The target is a DUF2200 domain-containing protein from Agarivorans: MKSTQEQDDQIANMVFSKIYPLYLTKVEKKARTSNELNQVISWLTGYSEAVLQKHINGSATFEAFFADATINPNAKLITGKICGYKVEEIDNPITQQVRYLDKLVDELAKGHELKKILRSA

The starting nanobody, numbered sequentially along its chain: QVQLQESGGGLVQAGGSLRLSCAASGSISYINNMGWYRQAPGKQRELVAHSLRSGKTKYADSVKGRFTISRDNAKNTVYLQMNSLKPEDTAVYYCNAKPLINIGDGDDYWGQGTQVTVSS

Computed backbone of the complex, before any changes:
């Protein structure tokens, strides 16, 4: 399934600090912790805990959030479908980065081991 | 989480009209597609119509020219105007919303369904 320009624009304009609590609720319902969620986000983005906390309390859109990130080079090992999209086939860079995060959070909620979620070459 | 509240179903004579409404509440900023599916007894659930936030629409061939979907983004509500109703339109009609990002526990959000019965 391909995303439209409209969908890509919607995703880019989502505010990270509004999404983070929803992700936290999702993983906590499955007995995972904020520490594990933050490790996943830090692994993907290269953000220190301090920078991540600023974003959690801030107003950055996903576009701005990912623009300042140093995406983990192993993010390309993240494959499979999320919301009907194959993550590895997404052309729009911001959309793909959001879908990487989406996929990793989904794996955390499904009980996957953190070591396997944080891809290693 | 998103809740969908449907209204407007009922009994109508063939050739008549009904208007279904579905209001979304909750984390609605993360919804892209909203629309209607229907399921007649013994049949698979089928798409009737859906609308993107942009207003782009798609219809099942069986309802083109008779049904019109519209969307009020300010009220987060989708409508289905059903004209020239036929007995074969008899089904439970379900509101559907598709998330843009995978938050919560489910893929799609569904209403409880509203019965539409078209008598001859």
């Amino acid at each position: 399934m391909k995303s439209t320009q409209e969908q890509d624009d919607q995703i880019a304009n989502m505010v990270f600090s509004k999404i983070y609590p929803l992700y936290l609720t999702k993983v906590e319902k499955k007995a995972r912790t904020s520490n594990e969620l933050n490790q996943v986000i830090s692994w993907l983005t290269g953000y220190s805990e301090a920078v991540l906390q600023k974003h959690i309390n801030g107003s950055a859109t996903f576009e701005a959030f990912f623009a300042d990130a140093t995406i983990n080079p192993n993010a390309k090992l993240i494959t499979g479908k999320i919301c009907g999209y194959k993550v590895e086939e997404i052309d729009n860079p911001i959309t793909q980065q959001v879908r990487y995060l989406d996929k990793l959070v989904d794996e955390l909620a499904k009980g996957h081991e953190l070591k396997k979620i944080l891809r290693s070459a | 989480q998103v809740q969908l509240q449907e209204s407007g179903g009922g009994l109508v004579q063939a050739g008549g009209s009904l208007r279904l409404s579905c209001a979304a509440s909750g984390s609605i900023s993360y919804i892209n597609n909203m629309g209607w599916y229907r399921q007649a007894p013994g049949k698979q659930r089928e798409l009737v119509a859906h609308s993107l936030r942009s207003g782009k629409t798609k219809y099942a061939d069986s309802v083109k020219g008779r049904f019109t979907i519209s969307r009020d983004n300010a009220k987060n509500t989708v409508y289905l105007q059903m004209n020239s109703l036929k007995p074969e339109d008899t089904a439970v009609y379900y509101c559907n919303a598709k998330p843009l990002i995978n938050i919560g526990d489910g893929d799609d959000y569904w209403g409880q369904g509203t019965q539409v019965t078209v008598s001859s």

All structures and binding effects here are computer predictions, not measurements.

Q: The starting nanobody has no reliable pose, so its contacts are unknown. Evaluate P99→E in its CDR3 loop: is the prediction a better binder, a worse one or an equivalent?

A: About equivalent. The added negative charge leaves the pose unresolved, and P99 stays.

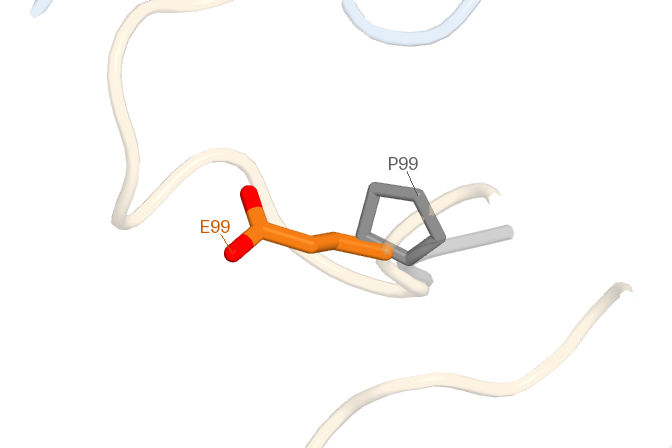
Binder mutation P99→E, with the old side chain gray and the new one orange; target residues, blue in close-ups, are too distant to appear here. Throughout, dashed lines are the polar contacts of just the one model drawn; the description keeps to bonds found in a majority of the models.

Q: L52→Y in CDR2 and L100→E in CDR3 also replace residues with no known contacts. Is this mutant predicted to be a stronger binder than the start, or a weaker one?

A: A weaker one. There is still no dependable pose to explain the result or separate the mutations.

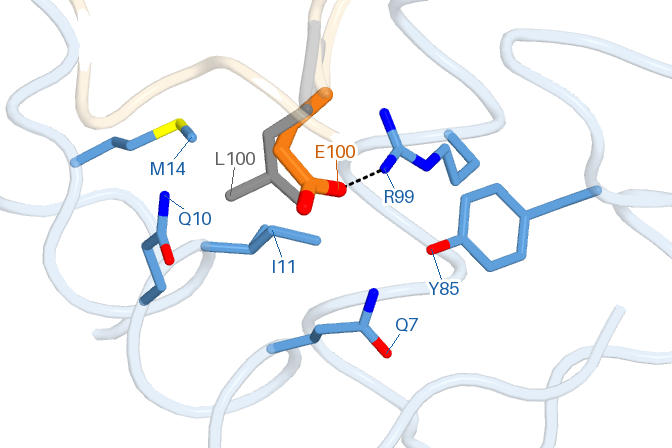
Binder mutation L100→E, with target Q7, Q10, I11, M14, Y85 and R99.

Q: Y30→I swaps a CDR1 aromatic ring, its partners unknown, for a smaller, branched hydrocarbon. Predicted gain, loss or no change?

A: Gain, making this the best design so far. A defined pose emerges, with binder I30 against target M14. Isoleucine plausibly suits methionine's nonpolar side chain.

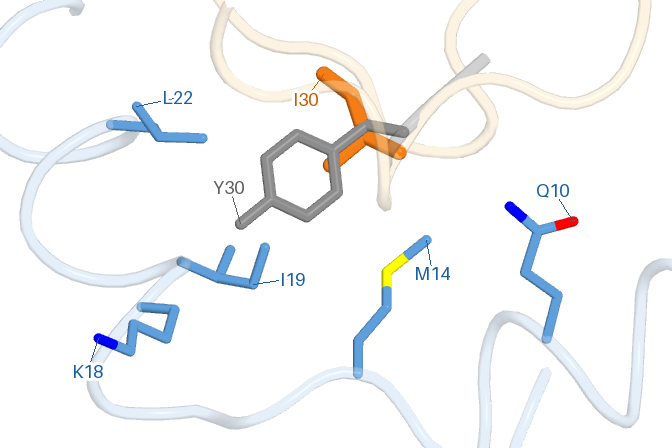
Binder mutation Y30→I, with target Q10, M14, K18, I19 and L22.

Q: Binder I30 rests on target M14, while S54 in CDR2 makes backbone and side-chain hydrogen bonds to target E6. Is I30→L with S54→N expected to favour binding or disfavour it?

A: Disfavour it, and the pose becomes uncertain. Altered branching or the loss of serine's hydroxyl could be responsible.

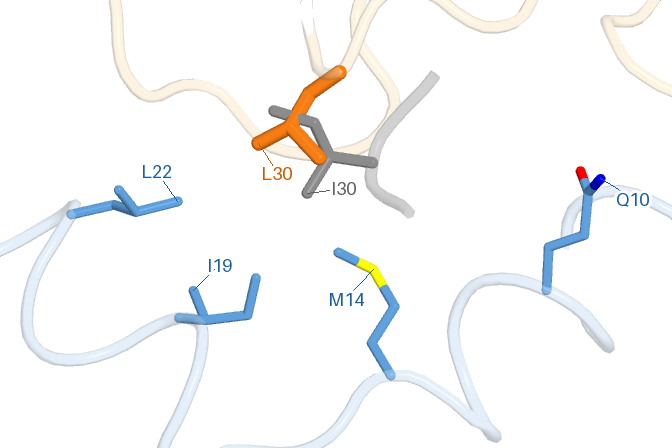
Binder mutation I30→L, with target Q10, M14, I19 and L22.

Q: Binder L100 nestles among target Q7, Q10, I11 and M14, with a backbone hydrogen bond to target R99. Evaluate L100→F: better, worse or equivalent in predicted binding?

A: Far worse, with no settled pose. Both side chains are hydrophobic, so the ring is probably the wrong size or shape for this site.

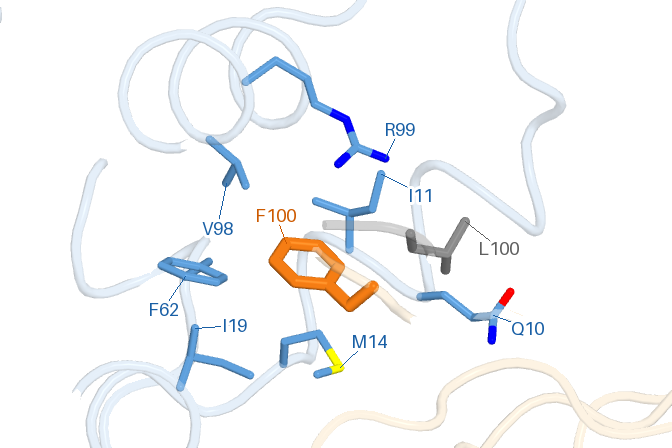
Binder mutation L100→F, with target Q10, I11, M14, I19, F62, V98 and R99.

Q: Binder I30 touches target M14, and I101 in CDR3 touches target M14 and I19. Does I30→F with I101→K give a stronger or weaker predicted binder than the best design so far?

A: A much weaker one, which cannot be placed reliably. Putting lysine's charge on a nonpolar patch may be costly, though the phenylalanine could contribute.

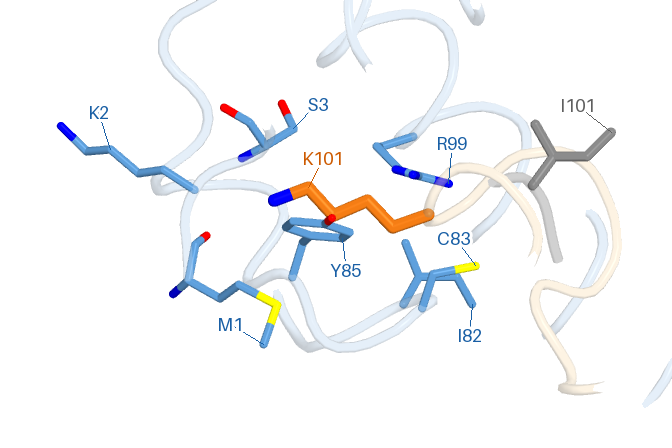
Binder mutation I101→K, overlaid on the earlier pose, with target residues including I82, C83, Y85 and R99.

Q: I30→W puts the largest aromatic side chain where the binder's isoleucine meets target M14. Gain, loss or no change in the prediction?

A: Essentially no change, so I30 stays. W30 reaches target M14, I19 and L22, and binder L52, K98 and P99 gain packing on target Q7, Y85 and C83, respectively. However, binder S29 and I31 lose their backbone hydrogen bonds to target Q10, and binder N32 loses its bond to target E6. These changes may cancel out.

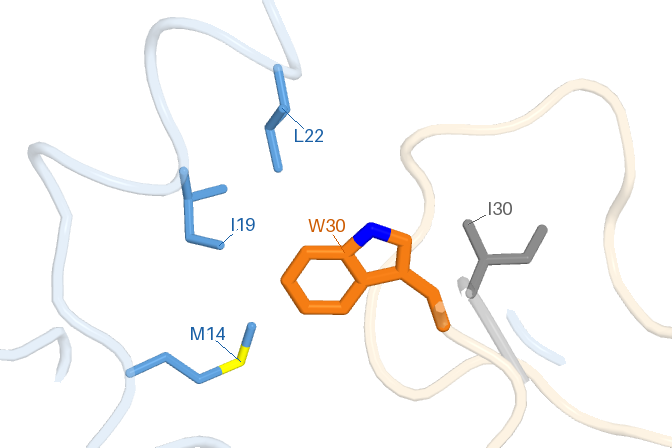
Binder mutation I30→W, with the old binder overlaid on the new pose, beside target M14, I19 and L22.

Q: Binder I30 lies against target M14, and R53 in CDR2 has a backbone hydrogen bond to target E6. Does I30→L with R53→L favour or disfavour modelled binding?

A: It strongly disfavours it, leaving no clear pose. Both mutants containing I30→L fare poorly, but neither isolates its effect.

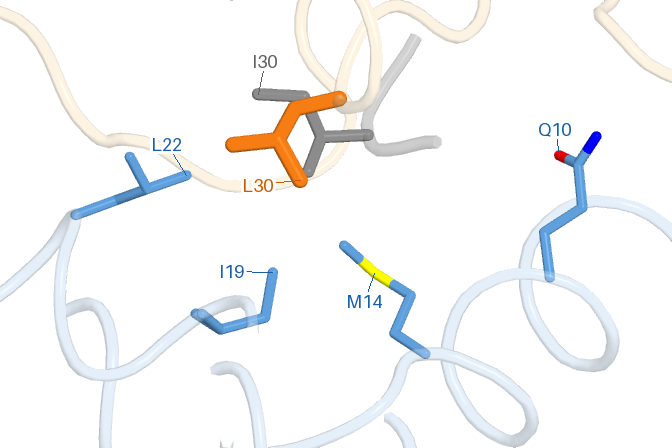
Binder mutation I30→L, beside target Q10, M14, I19 and L22.

Q: Binder I31 in CDR1 makes a backbone hydrogen bond to target Q10. Evaluate I31→K: a better, worse or equivalent predicted binder?

A: Far worse, and its placement is uncertain. A backbone contact alone does not explain this; isoleucine may help shape the loop.

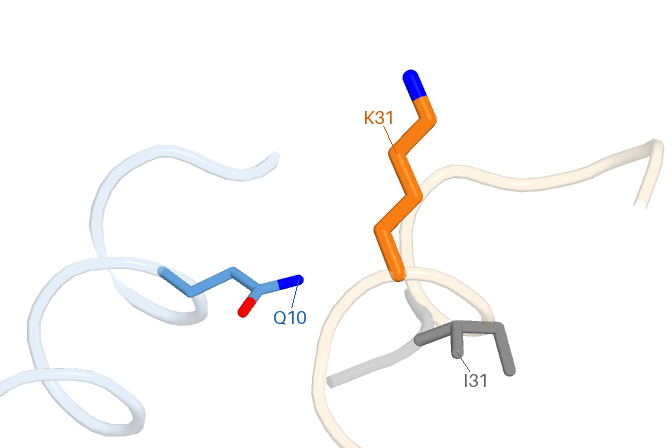
Binder mutation I31→K, overlaid on the earlier pose, with target Q10.

Q: I101→T makes the binder residue lying on target M14 and I19 smaller and more polar. Is the expected result a stronger binder or a weaker one?

A: A much weaker one, without a trustworthy pose. Threonine keeps the branching, suggesting that this site needs isoleucine's nonpolar bulk.

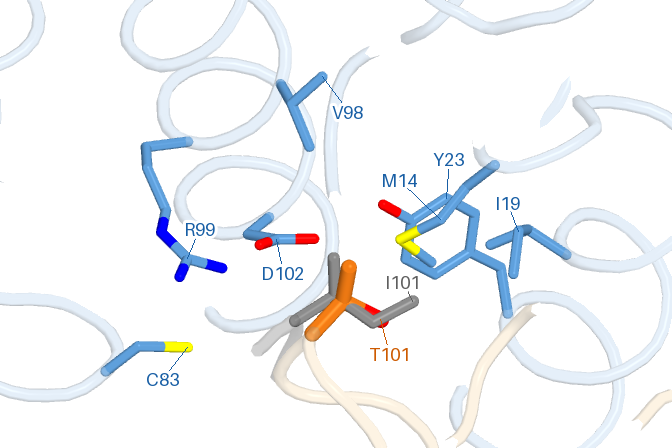
Binder mutation I101→T, with target residues including M14, I19, Y23 and D102.

Q: Binder R53 meets target E6 through a backbone hydrogen bond. Predicted gain, loss or no change from R53→Y?

A: Loss. Y53 only grazes target E6 and Q10, and hydrogen bonds from binder N32 to target E6 and binder N102 to target K26 disappear. The ring may shift how the binder sits.

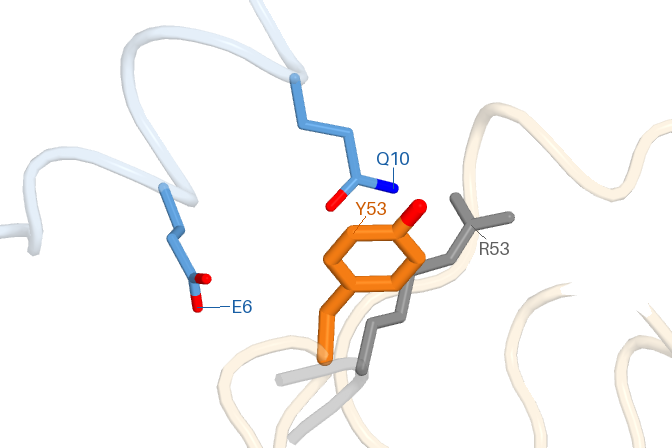
Binder mutation R53→Y, with target E6 and Q10.

Q: Binder N102 in CDR3 hydrogen-bonds to target K26 and D106, makes backbone bonds to target K26 and D102, and touches target I82. Does N102→K favour or disfavour computed binding?

A: It strongly favours it, giving the new best design so far. K102 keeps the backbone bonds and the I82 contact, and both packs against target D106 and forms a salt bridge with it. Binder N32 also gains packing on target Q7. The charge pairing likely outweighs the lost side-chain hydrogen bonds and any repulsion from nearby target K110.

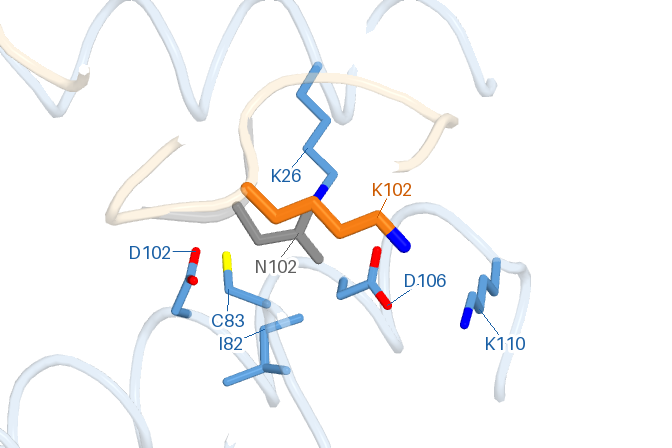
Binder mutation N102→K, with target K26, I82, C83, D102, D106 and K110.

Q: Binder S29 in CDR1 has a backbone hydrogen bond to target Q10. Evaluate S29→F: is predicted binding better, worse or equivalent?

A: Far worse, and the pose is no longer well defined. The ring may be hard to accommodate in this design, but there are no contacts to show why.

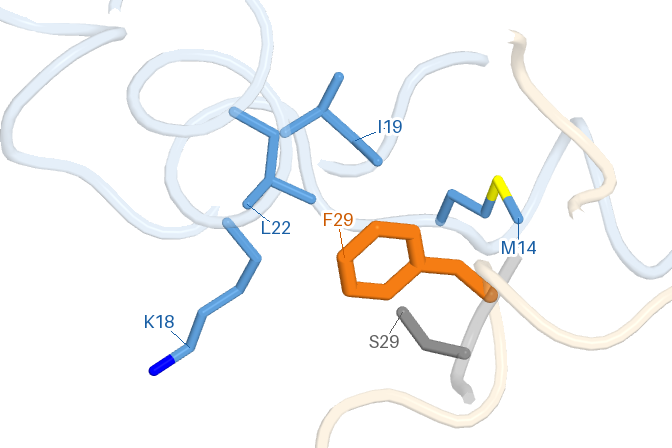
Binder mutation S29→F, with target M14, K18, I19 and L22.

Q: Binder L52 only brushes target T4, E6 and Q7. Which describes the prediction for L52→F: stronger binding than the best design so far, or weaker?

A: Much weaker. F52 finds no lasting contact. Binder R53 and S54 gain packing on target Q10 and E6, respectively, but binder S29 loses its hydrogen bond to Q10, and binder N32 and R53 lose theirs to E6. A bulky ring seems to disturb this polar network.

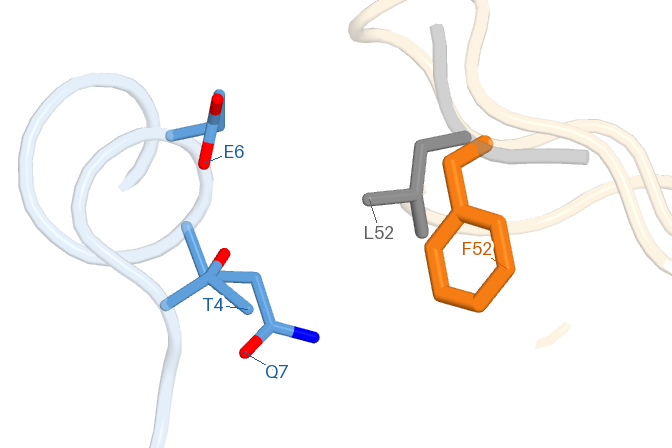
Binder mutation L52→F, with target T4, E6 and Q7.

Q: Binder S29 has its backbone bond to target Q10, and binder L52 skims target T4, E6 and Q7. Predicted gain, loss or no change from S29→F with L52→N?

A: Gain, and both mutations are carried forward. F29 keeps the backbone bond and lies against target K18, I19 and L22, while N52 packs against target E6 and hydrogen-bonds to it. Binder N32 adds a hydrogen bond to target Q7, and binder I101 trades target I19 for Y23.

Since S29→F alone is a large loss, its effect depends on context. N52 may steady a pose that leaves room for the ring, although L52→N is not tested alone.

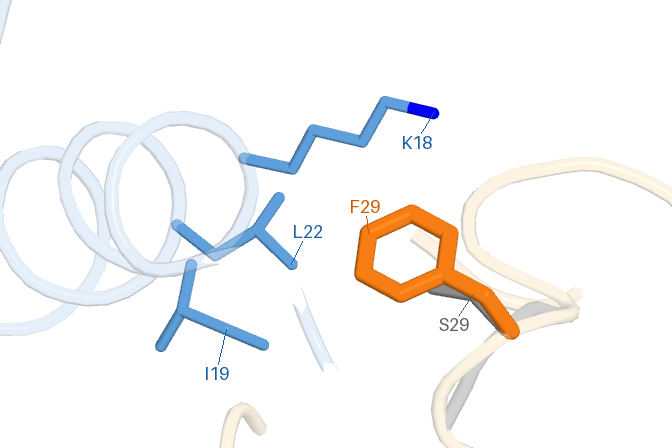
Binder mutation S29→F, with target K18, I19 and L22.

Q: Binder N52 now touches and hydrogen-bonds to target E6. Is N52→T expected to favour binding or disfavour it?

A: Disfavour it. T52 scarcely reaches E6, and binder N32 loses its hydrogen bond and packing with target Q7. Polarity alone seems insufficient without the reach of asparagine's amide.

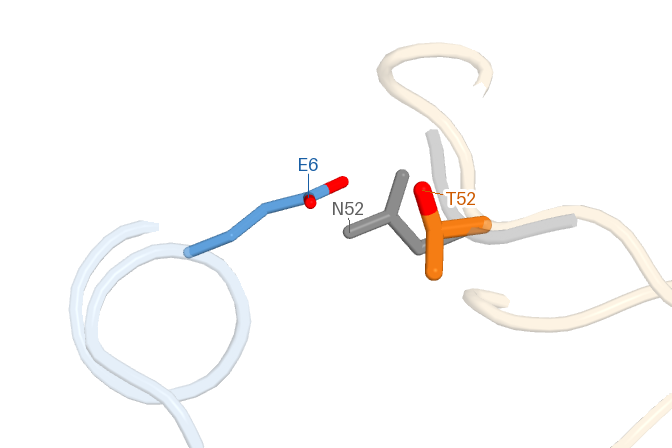
Binder mutation N52→T, with target E6.

Q: In the binder's CDR1, S27 touches target L22, while N32 hydrogen-bonds to target E6, Q7 and Q10 and packs against Q7. Evaluate S27→T with N32→S: a better, worse or equivalent predicted binder?

A: Far worse. T27 still touches L22, but S32 has no stable partner, and binder F29 loses target Q10, K18 and I19. New packing by binder I31, N52 and I101 on target M14, Q10 and I19, respectively, does not compensate. Shortening residue 32 is the likelier cause, though the mutations are not separated.

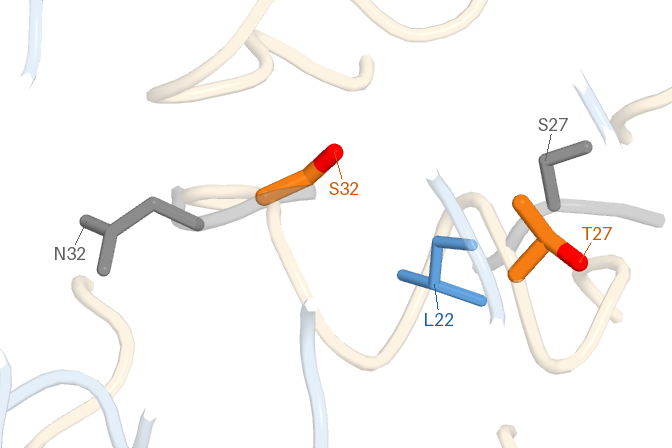
Binder mutations N32→S and S27→T, with the old binder overlaid on the new pose and target L22 shown.

The best design overall carries S29→F, Y30→I, L52→N and N102→K, and is predicted to bind far better than the start, with a confidently modelled interface: QVQLQESGGGLVQAGGSLRLSCAASGSIFIINNMGWYRQAPGKQRELVAHSNRSGKTKYADSVKGRFTISRDNAKNTVYLQMNSLKPEDTAVYYCNAKPLIKIGDGDDYWGQGTQVTVSS

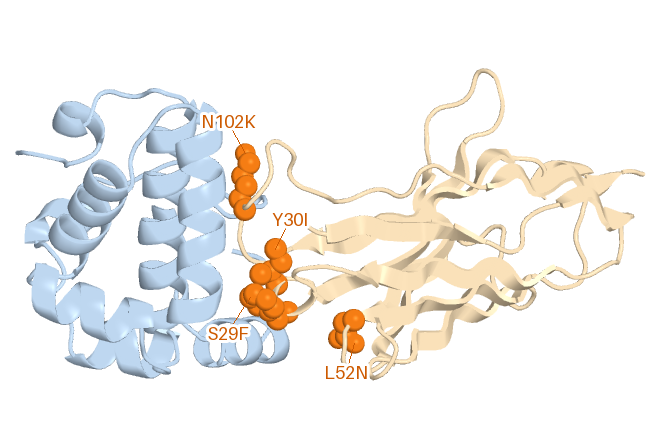
The final complex, with the target pale blue, the binder pale orange and side chains that differ from the start as orange spheres.

Against this target, the predictions favour a hydrophobic centre with well-fitted polar contacts around it. Binder L100, I101 and I103 cover target I11, M14, L22 and Y23, and binder F29 adds packing on target K18, I19 and L22 when paired with N52. At binder position 30, isoleucine and tryptophan do about equally well, so size alone does not explain tyrosine's poorer showing.

Target E6, Q7 and Q10 are best met by hydrogen-bonding groups: the binder's N32 and N52 amides, its S54 hydroxyl, and backbone bonds at positions 29, 31, 53 and 54. Complementary charges complete the modelled interface, with binder K102 against target D106 and binder D105 against target K30.

The predictions disfavour phenylalanine at binder positions 52 and 100, threonine at 52 and 101, lysine at 31, tyrosine at 53, and F29 alongside L52. They also give no reward to extra packing that comes at the cost of the hydrogen bonds to target E6 and Q10.